Reshaping a minibinder for a MarR family protein

The target is a MarR family protein from Actinomycetes, possibly a single domain of it. The binding site is largely helical, with a hydrophobic middle, a short adjoining loop and charged residues around the edges.

Target sequence: MHHNPDDDLIDALGQTAFMTMGVLTGLAADAGLSLTQLRVLAILRDRRLRMSDLAEYLGLEKSTMSGLVSRAERARLLARVPNEQDARSVDVVLTDRGRDVADSLTVALRDTLLPLTERISVADRHALAALLRRMLP

The binder has 72 residues and meets the target with two helices.

Starting binder sequence: SSDDDDKELKKQLKEIKKFFNKQIKAAKKVLKKGKKDDDVDDETIKEYEQDLPNLKLDYKLYKILLRRRYRR

Structure prediction before any mutation:
């Protein structure tokens, strides 16, 4: 069976995904979080979402999402607030502490990945980022 | 060719092992600490417990793809 160059690219993307997920899991753990909790912080960084919308982003059942939000709320990372257009609906936002944690995780992610990028030139890093932006939806 | 590929594969396997072991160690630490902390509920413990085997699986999958690159 001959090597397909497109398979090499797909494999490299897979390796990148598995490595990056590993980094995120470890960074979440260093901050006392599960990976799922880290994902919640990332989604809510610059936005306020209905509980149902957050569940859709995470691919979770609404009841599972409610439990997750309650746990994060007890950890003071996020808060439930009434929806302004439908008082029976609940929005989820980050607290100031949650935002600080999310910002710290962003810095930690950069610091962990930056040494890997130093294996390629600054010009190639720039080109790679541009190519990835064109490729991703 | 094949001797150089084997040497490079061994080098890359050693590097990625160190990388994933760091993350696995962090995941084990948060689980151990959480089990001793009365304020951490059972659902959070389950999330920590799930993170560890998923991380080990991602490490295994990374290695599978890495080895495939060198088998041609």
């Amino acid at each position: 069976m001959h090597h397909n160059p497109d398979d090499d690219l797909i494999d490299a993307l897979g390796q990148t995904a598995f490595m990056t997920m590993g980094v995120l899991t470890g960074l979440a753990a260093d901050a006392g979080l599960s990976l799922t909790q880290l994902r919640v912080l990332a989604i809510l960084r610059d936005r306020r979402l209905r509980m149902s919308d957050l569940a859709e982003y995470l691919g979770l059942e609404k009841s599972t999402m409610s439990g997750l939000v309650s746990r994060a709320e007890r950890a003071r990372l996020l808060a439930r607030v009434p929806n302004e257009q439908d008082a029976r609906s609940v929005d989820v936002v980050l607290t100031d502490r949650g935002r600080d944690v999310a910002d710290s995780l962003t810095v930690a992610l950069r610091d962990t990945l930056l040494p890997l990028t130093e294996r390629i030139s600054v010009a190639d890093r720039h080109a790679l980022a541009a190519l990835l932006r064109r490729m991703l939806p | 060719s094949s001797d150089d590929d084997d040497k490079e594969l061994k080098k890359q396997l050693k590097e990625i092992k160190k990388f994933f072991n760091k993350q696995i160690k962090a995941a084990k630490k948060v689980l151990k600490k959480g089990k001793k902390d009365d304020d951490v509920d059972d659902e959070t413990i389950k999330e920590y417990e799930q993170d560890l085997p998923n991380l080990k699986l991602d490490y295994k999958l990374y290695k599978i793809l890495l080895r495939r690159r060198y088998r041609r």

None of these binders has been made or tested, so all structures and effects on binding are predictions. Each design applies one or more replacements to the best design so far.

Q: What does E43M+D58W, in the binder's second helix, do?

A: The pair is predicted to improve binding and is carried forward. D58 touches only target F18, whereas W58 reaches both F18 and M21, and a large ring plausibly suits that greasy patch better than a charge. M43 gives up the contact E43 makes with target R71. This design alone cannot separate the two effects.

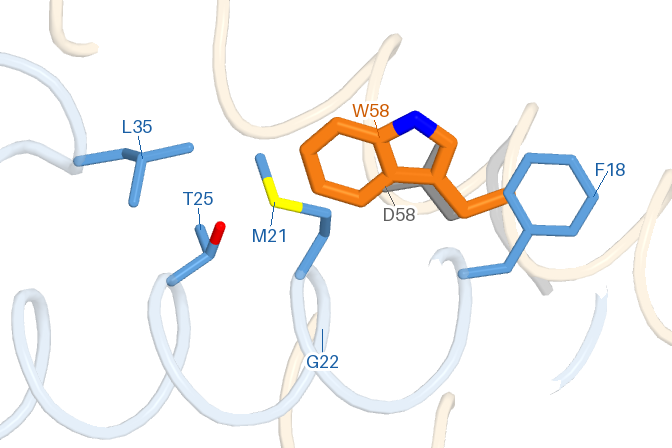
D58W beside target F18 and M21, with the old side chain gray, the new one orange and target residues blue. Each close-up shows one of several predicted models, with close polar atoms joined by dashes; the discussion ignores those that don't recur across predictions.

Q: How does E15N+F19T+D39L+M43Y, spanning both helices and their connecting loop, fare?

A: It is predicted to impair binding severely, leaving no reliable placement for the binder. Beforehand, E15 pairs with target R119, F19 rests on target M19 and V23, and D39 has a backbone hydrogen bond with target R74, while M43 has no stable partner. Lost hydrophobic cover may contribute, but no single replacement can be blamed.

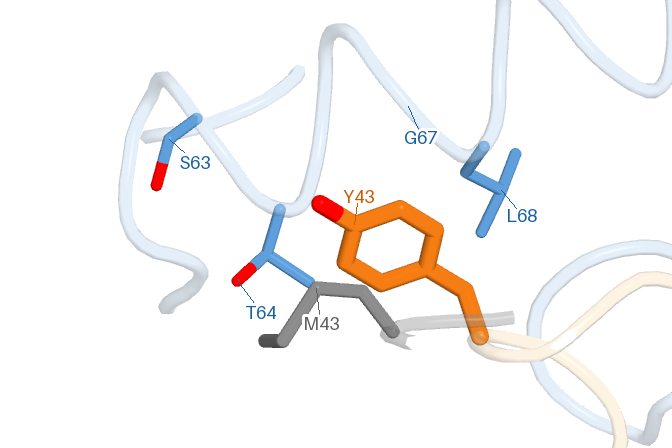
M43Y near target S63, T64, G67 and L68.

Q: What about T44D, early in the second helix?

A: Predicted binding is about the same, so T44 stays. Threonine only grazes target Q37 and R71, while aspartate hydrogen-bonds to the first and forms a salt bridge with the second. The cost of stripping water from these polar groups may cancel the gain.

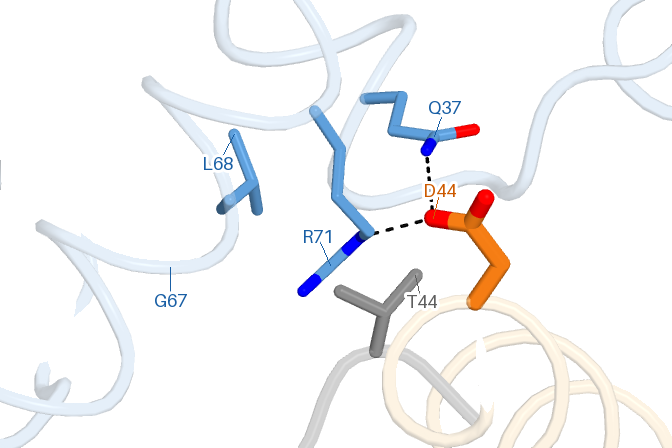
T44D with target Q37 and R71.

Q: What follows from R68V, near the end of the second helix?

A: This replacement is predicted to impair binding sharply. R68 forms a salt bridge with target D11, and with valine there the binder has no dependable position. A short, uncharged side chain cannot make that pairing, which likely anchors this end of the helix.

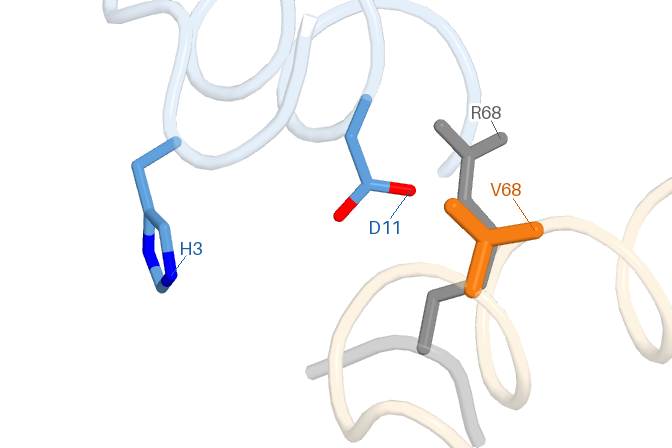
R68V with target H3 and D11.

Q: How does E15R, a charge reversal in the first helix, turn out?

A: Binding is predicted to be heavily impaired, and the complex becomes uncertain. E15 forms a salt bridge with target R119, so an arginine here probably turns attraction into repulsion.

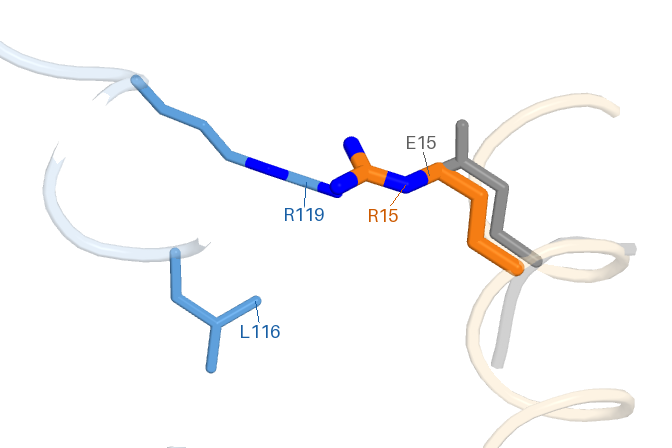
E15R overlaid on the earlier design's pose, near target L116 and R119.

Q: What happens with Y48F+D51H+R68E+R72H, along the second helix and tail?

A: Together they are predicted to impair binding greatly, and no trustworthy arrangement emerges. In the best design so far, Y48 and D51 hydrogen-bond to the target backbone at G32 and L35 respectively, and R72 brushes target H3. R68E also puts an acid where target D11 had a positive partner. Several of these disruptions could be responsible.

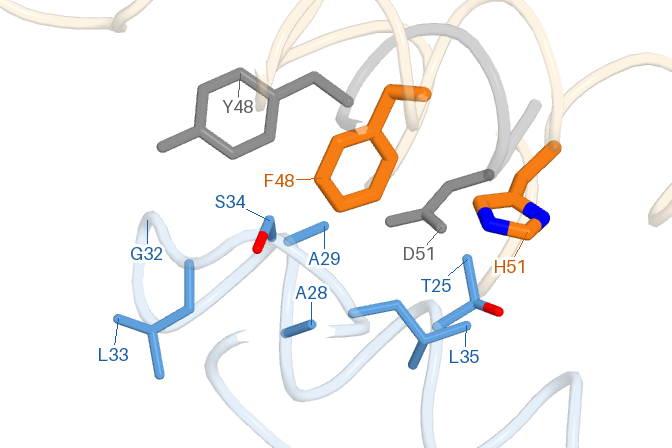
Y48F+D51H around target T25, G32, L33, S34 and L35.

Q: And A26N+V40D+L61M+L65Q, which alters four nonpolar binder residues?

A: The set is predicted to impair binding badly, with no clear docking position. L65 normally nestles among target D11, G14, Q15 and F18, and L61 leans on that same F18. A26 makes only light contact and V40 has no lasting partner. A polar glutamine in the L65 niche is a plausible culprit, though it is not tried alone.

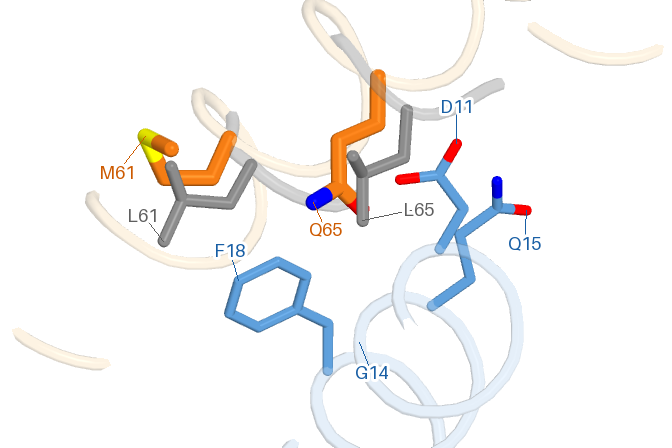
L61M+L65Q facing target D11, G14, Q15 and F18.

Q: What does Q23T do in the first helix?

A: It leaves predicted binding essentially unchanged and is not kept. Glutamine lies against target G26, whereas the shorter threonine just skims G22 and G26. Other contacts shift, with binder I16 gaining target M19 and binder L55 losing target G22, and the changes may balance out.

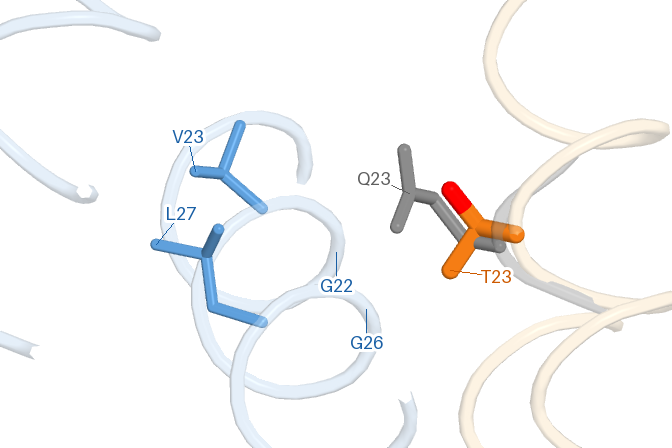
Q23T opposite target G22, V23 and G26.

Q: What is the effect of D51T, in the second helix?

A: It is predicted to impair binding strongly. T51 still touches target T25 and L35, but loses aspartate's contact with S34 and its hydrogen bond to the L35 backbone. Binder Y48 also lets go of target G32, L33 and S34. Aspartate is good at accepting backbone hydrogen bonds where a helix begins, and probably holds this region in register.

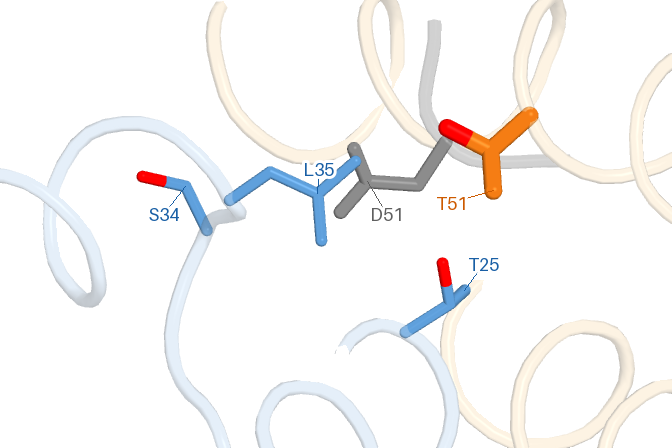
D51T with target T25, S34 and L35.

Q: How does R69Q, late in the second helix, compare?

A: Glutamine is predicted to improve binding, and it joins the best design so far. R69 has no consistent target contact and Q69 only brushes target Q15, so the contacts explain little. Less crowding of positive charge at the binder's arginine-rich end is one possibility.

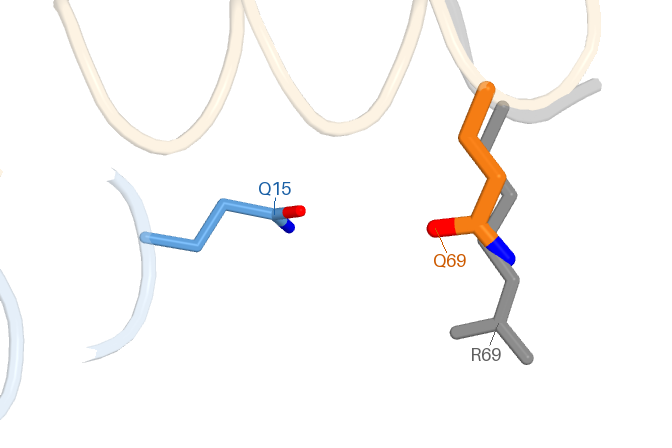
R69Q beside target Q15.

Q: What comes of V30L, late in the first helix?

A: This design is predicted to improve binding, and L30 is kept. Valine meets target A29 and G32, and leucine extends to L33 as well, although binder Y48 loses its own contact there. The extra nonpolar reach seems to fit the target's loop better.

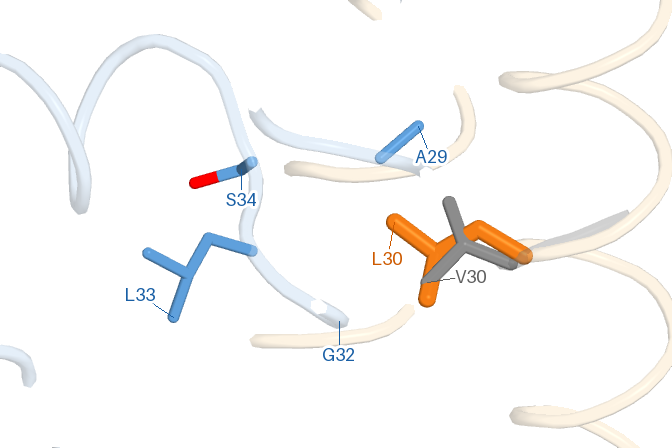
V30L with target A29, G32 and L33.

Q: What does E15Y do in the first helix?

A: Binding is predicted to hold about level, and E15 remains. Tyrosine gives up the salt bridge to target R119 for a glancing contact with target L116. The bridge therefore looks dispensable, which suggests that the trouble with E15R is the added positive charge.

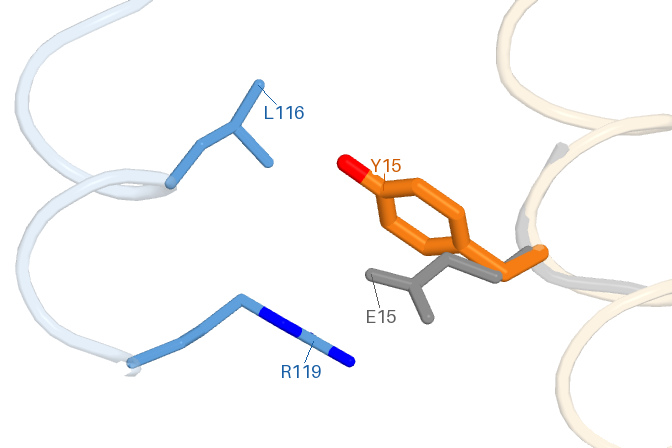
E15Y near target L116 and R119.

Q: What about F20Y, which adds a hydroxyl in the first helix?

A: No real change in binding is predicted, so F20 stays. Phenylalanine lightly touches target F18, M19 and G22, while tyrosine hydrogen-bonds to the F18 backbone. That bond may only repay the hydroxyl's lost interactions with water.

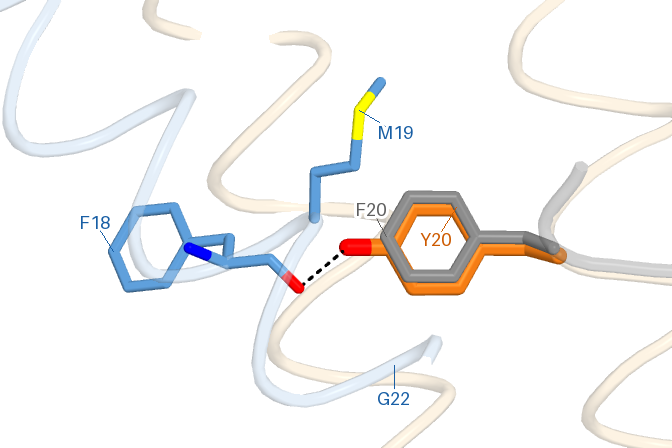
F20Y with target F18, M19 and G22.

Q: What happens when W58D restores the starting residue in the second helix?

A: The reversal is predicted to impair binding, and W58 is retained. Tryptophan here spans target F18, M21, G22 and L35, while aspartate reaches only F18. This isolates one half of E43M+D58W and supports the idea that covering this hydrophobic patch matters.

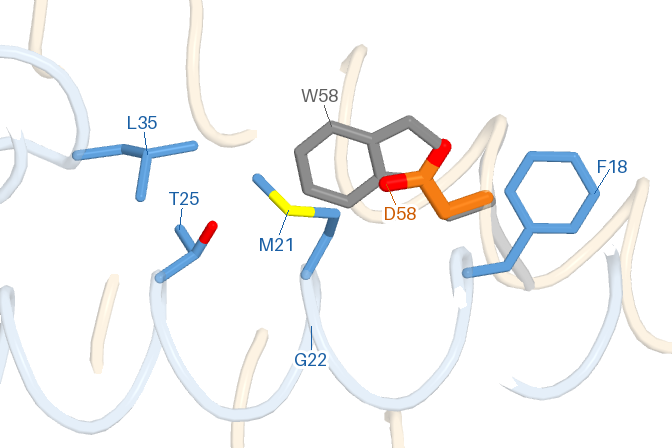
W58D among target F18, M21, G22 and L35.

Q: How does F19M+Q23N+T44D+L61G, spread over both helices, fare?

A: The combination is predicted to improve binding, and all four replacements carry forward. N23 adds a hydrogen bond to the backbone of target G22, and D44 again bonds with target Q37 and R71. Binder M19 keeps the contact with target M19, but neither it nor N23 holds on to target V23. G61 largely withdraws from target F18, which binder Y62 now contacts. No one replacement can take the credit.

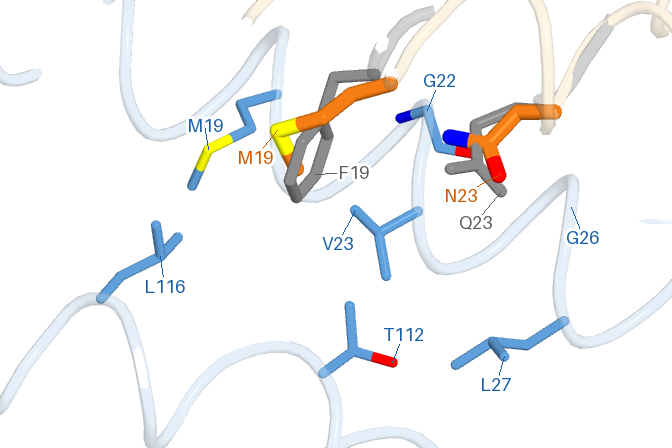
F19M+Q23N facing target M19, G22, V23 and G26.

Q: What if D44T now undoes one of those four?

A: Predicted binding scarcely moves, and D44 stays. Threonine hydrogen-bonds to target R71 but loses the salt bridge and the bond to target Q37. As with T44D, those extra polar links seem to add little, so aspartate alone is unlikely to explain the preceding gain.

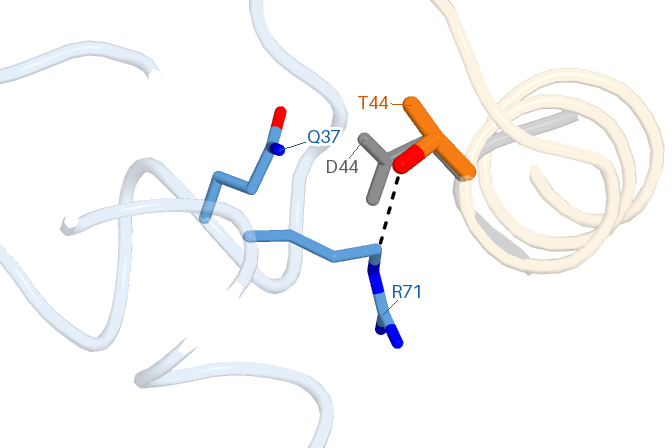
D44T with target Q37 and R71.

Q: What is the result of L30Y, in the first helix?

A: Tyrosine is predicted to impair binding, so leucine stays. Y30 keeps the contacts with target A29, G32 and L33 and even adds a hydrogen bond to the G32 backbone. The contacts do not explain the loss, though the ring may be too bulky or rigid here.

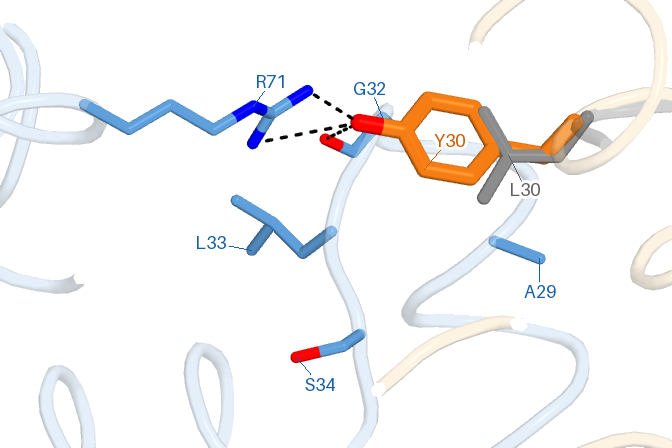
L30Y beside target A29, G32 and L33.

Q: How does N23I+W58F, one replacement in each helix, turn out?

A: The pair is predicted to impair binding severely, and the binder's placement becomes unreliable. Isoleucine cannot reproduce asparagine's side-chain hydrogen bonding at target G22, and phenylalanine offers less surface than tryptophan to target F18, M21 and L35. Either or both could matter.

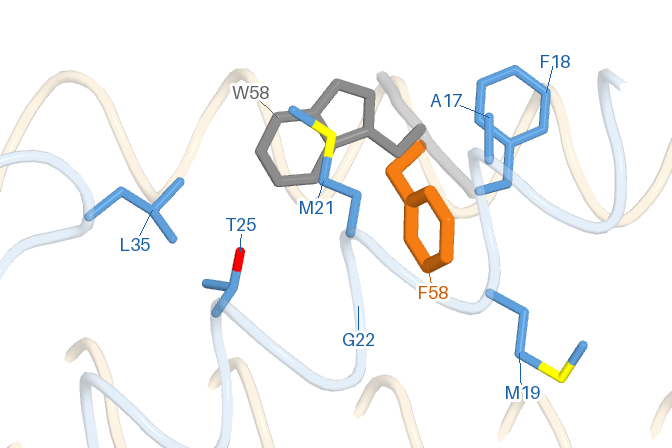
W58F among target F18, M21 and L35.

Q: What does N23H+L30V+M43E+I45V do across the two helices?

A: Binding is predicted to be greatly impaired, with no convincing bound arrangement. The design replaces the asparagine that bonds to target G22 and shortens the leucine that reaches target L33. M43 only grazes target R71 and I45 has no regular partner, so binder positions 23 and 30 are the likelier, though unproven, causes.

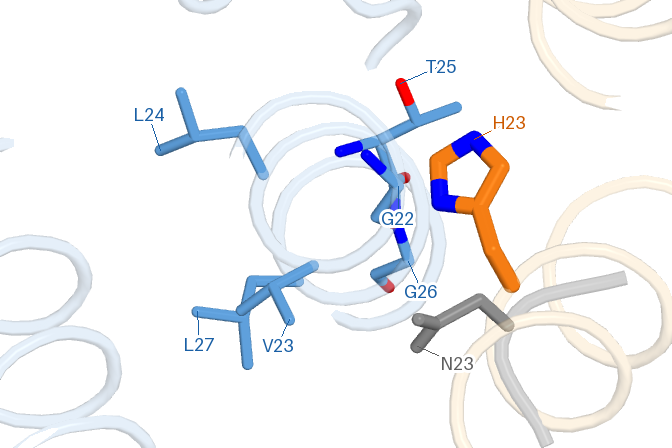
N23H overlaid on the earlier design's pose, near target G22, V23 and G26.

The best design overall carries F19M+Q23N+V30L+E43M+T44D+D58W+L61G+R69Q. It is predicted to bind far better than the starting design, and its interface is modelled with confidence.

Final binder sequence: SSDDDDKELKKQLKEIKKMFNKNIKAAKKLLKKGKKDDDVDDMDIKEYEQDLPNLKLWYKGYKILLRRQYRR

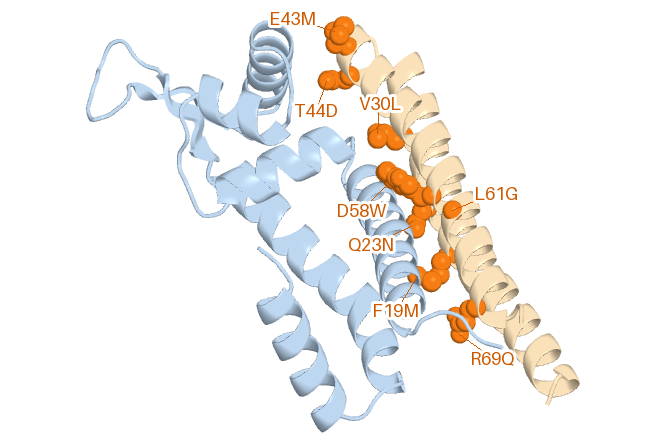
The final complex, with the target pale blue, the binder pale orange and side chains that differ from the start as orange spheres.

The predictions favor a binder that covers the target's hydrophobic middle with well-sized side chains. That means tryptophan at binder position 58, over target F18, M21 and L35, and leucine rather than valine or tyrosine at position 30, against target A29, G32 and L33. Binder I16, M19, F20 and Y62 gather around target M19, and binder L65 sits by target G14 and F18, though their individual contributions are less certain.

Among polar contacts, the predictions most clearly favor aspartate at binder position 51, for the backbone of target L35, and arginine at 68, for target D11. Glutamine is preferred to arginine at binder position 69, while asparagine at 23 has support only from combined replacements. Position 44 accepts threonine or aspartate, and position 20 phenylalanine or tyrosine, so an extra hydrogen bond is no guarantee of progress. The things to avoid are a positive charge facing target R119, a small acid over the target's F18 patch, and replacements that give up binder D51 or R68.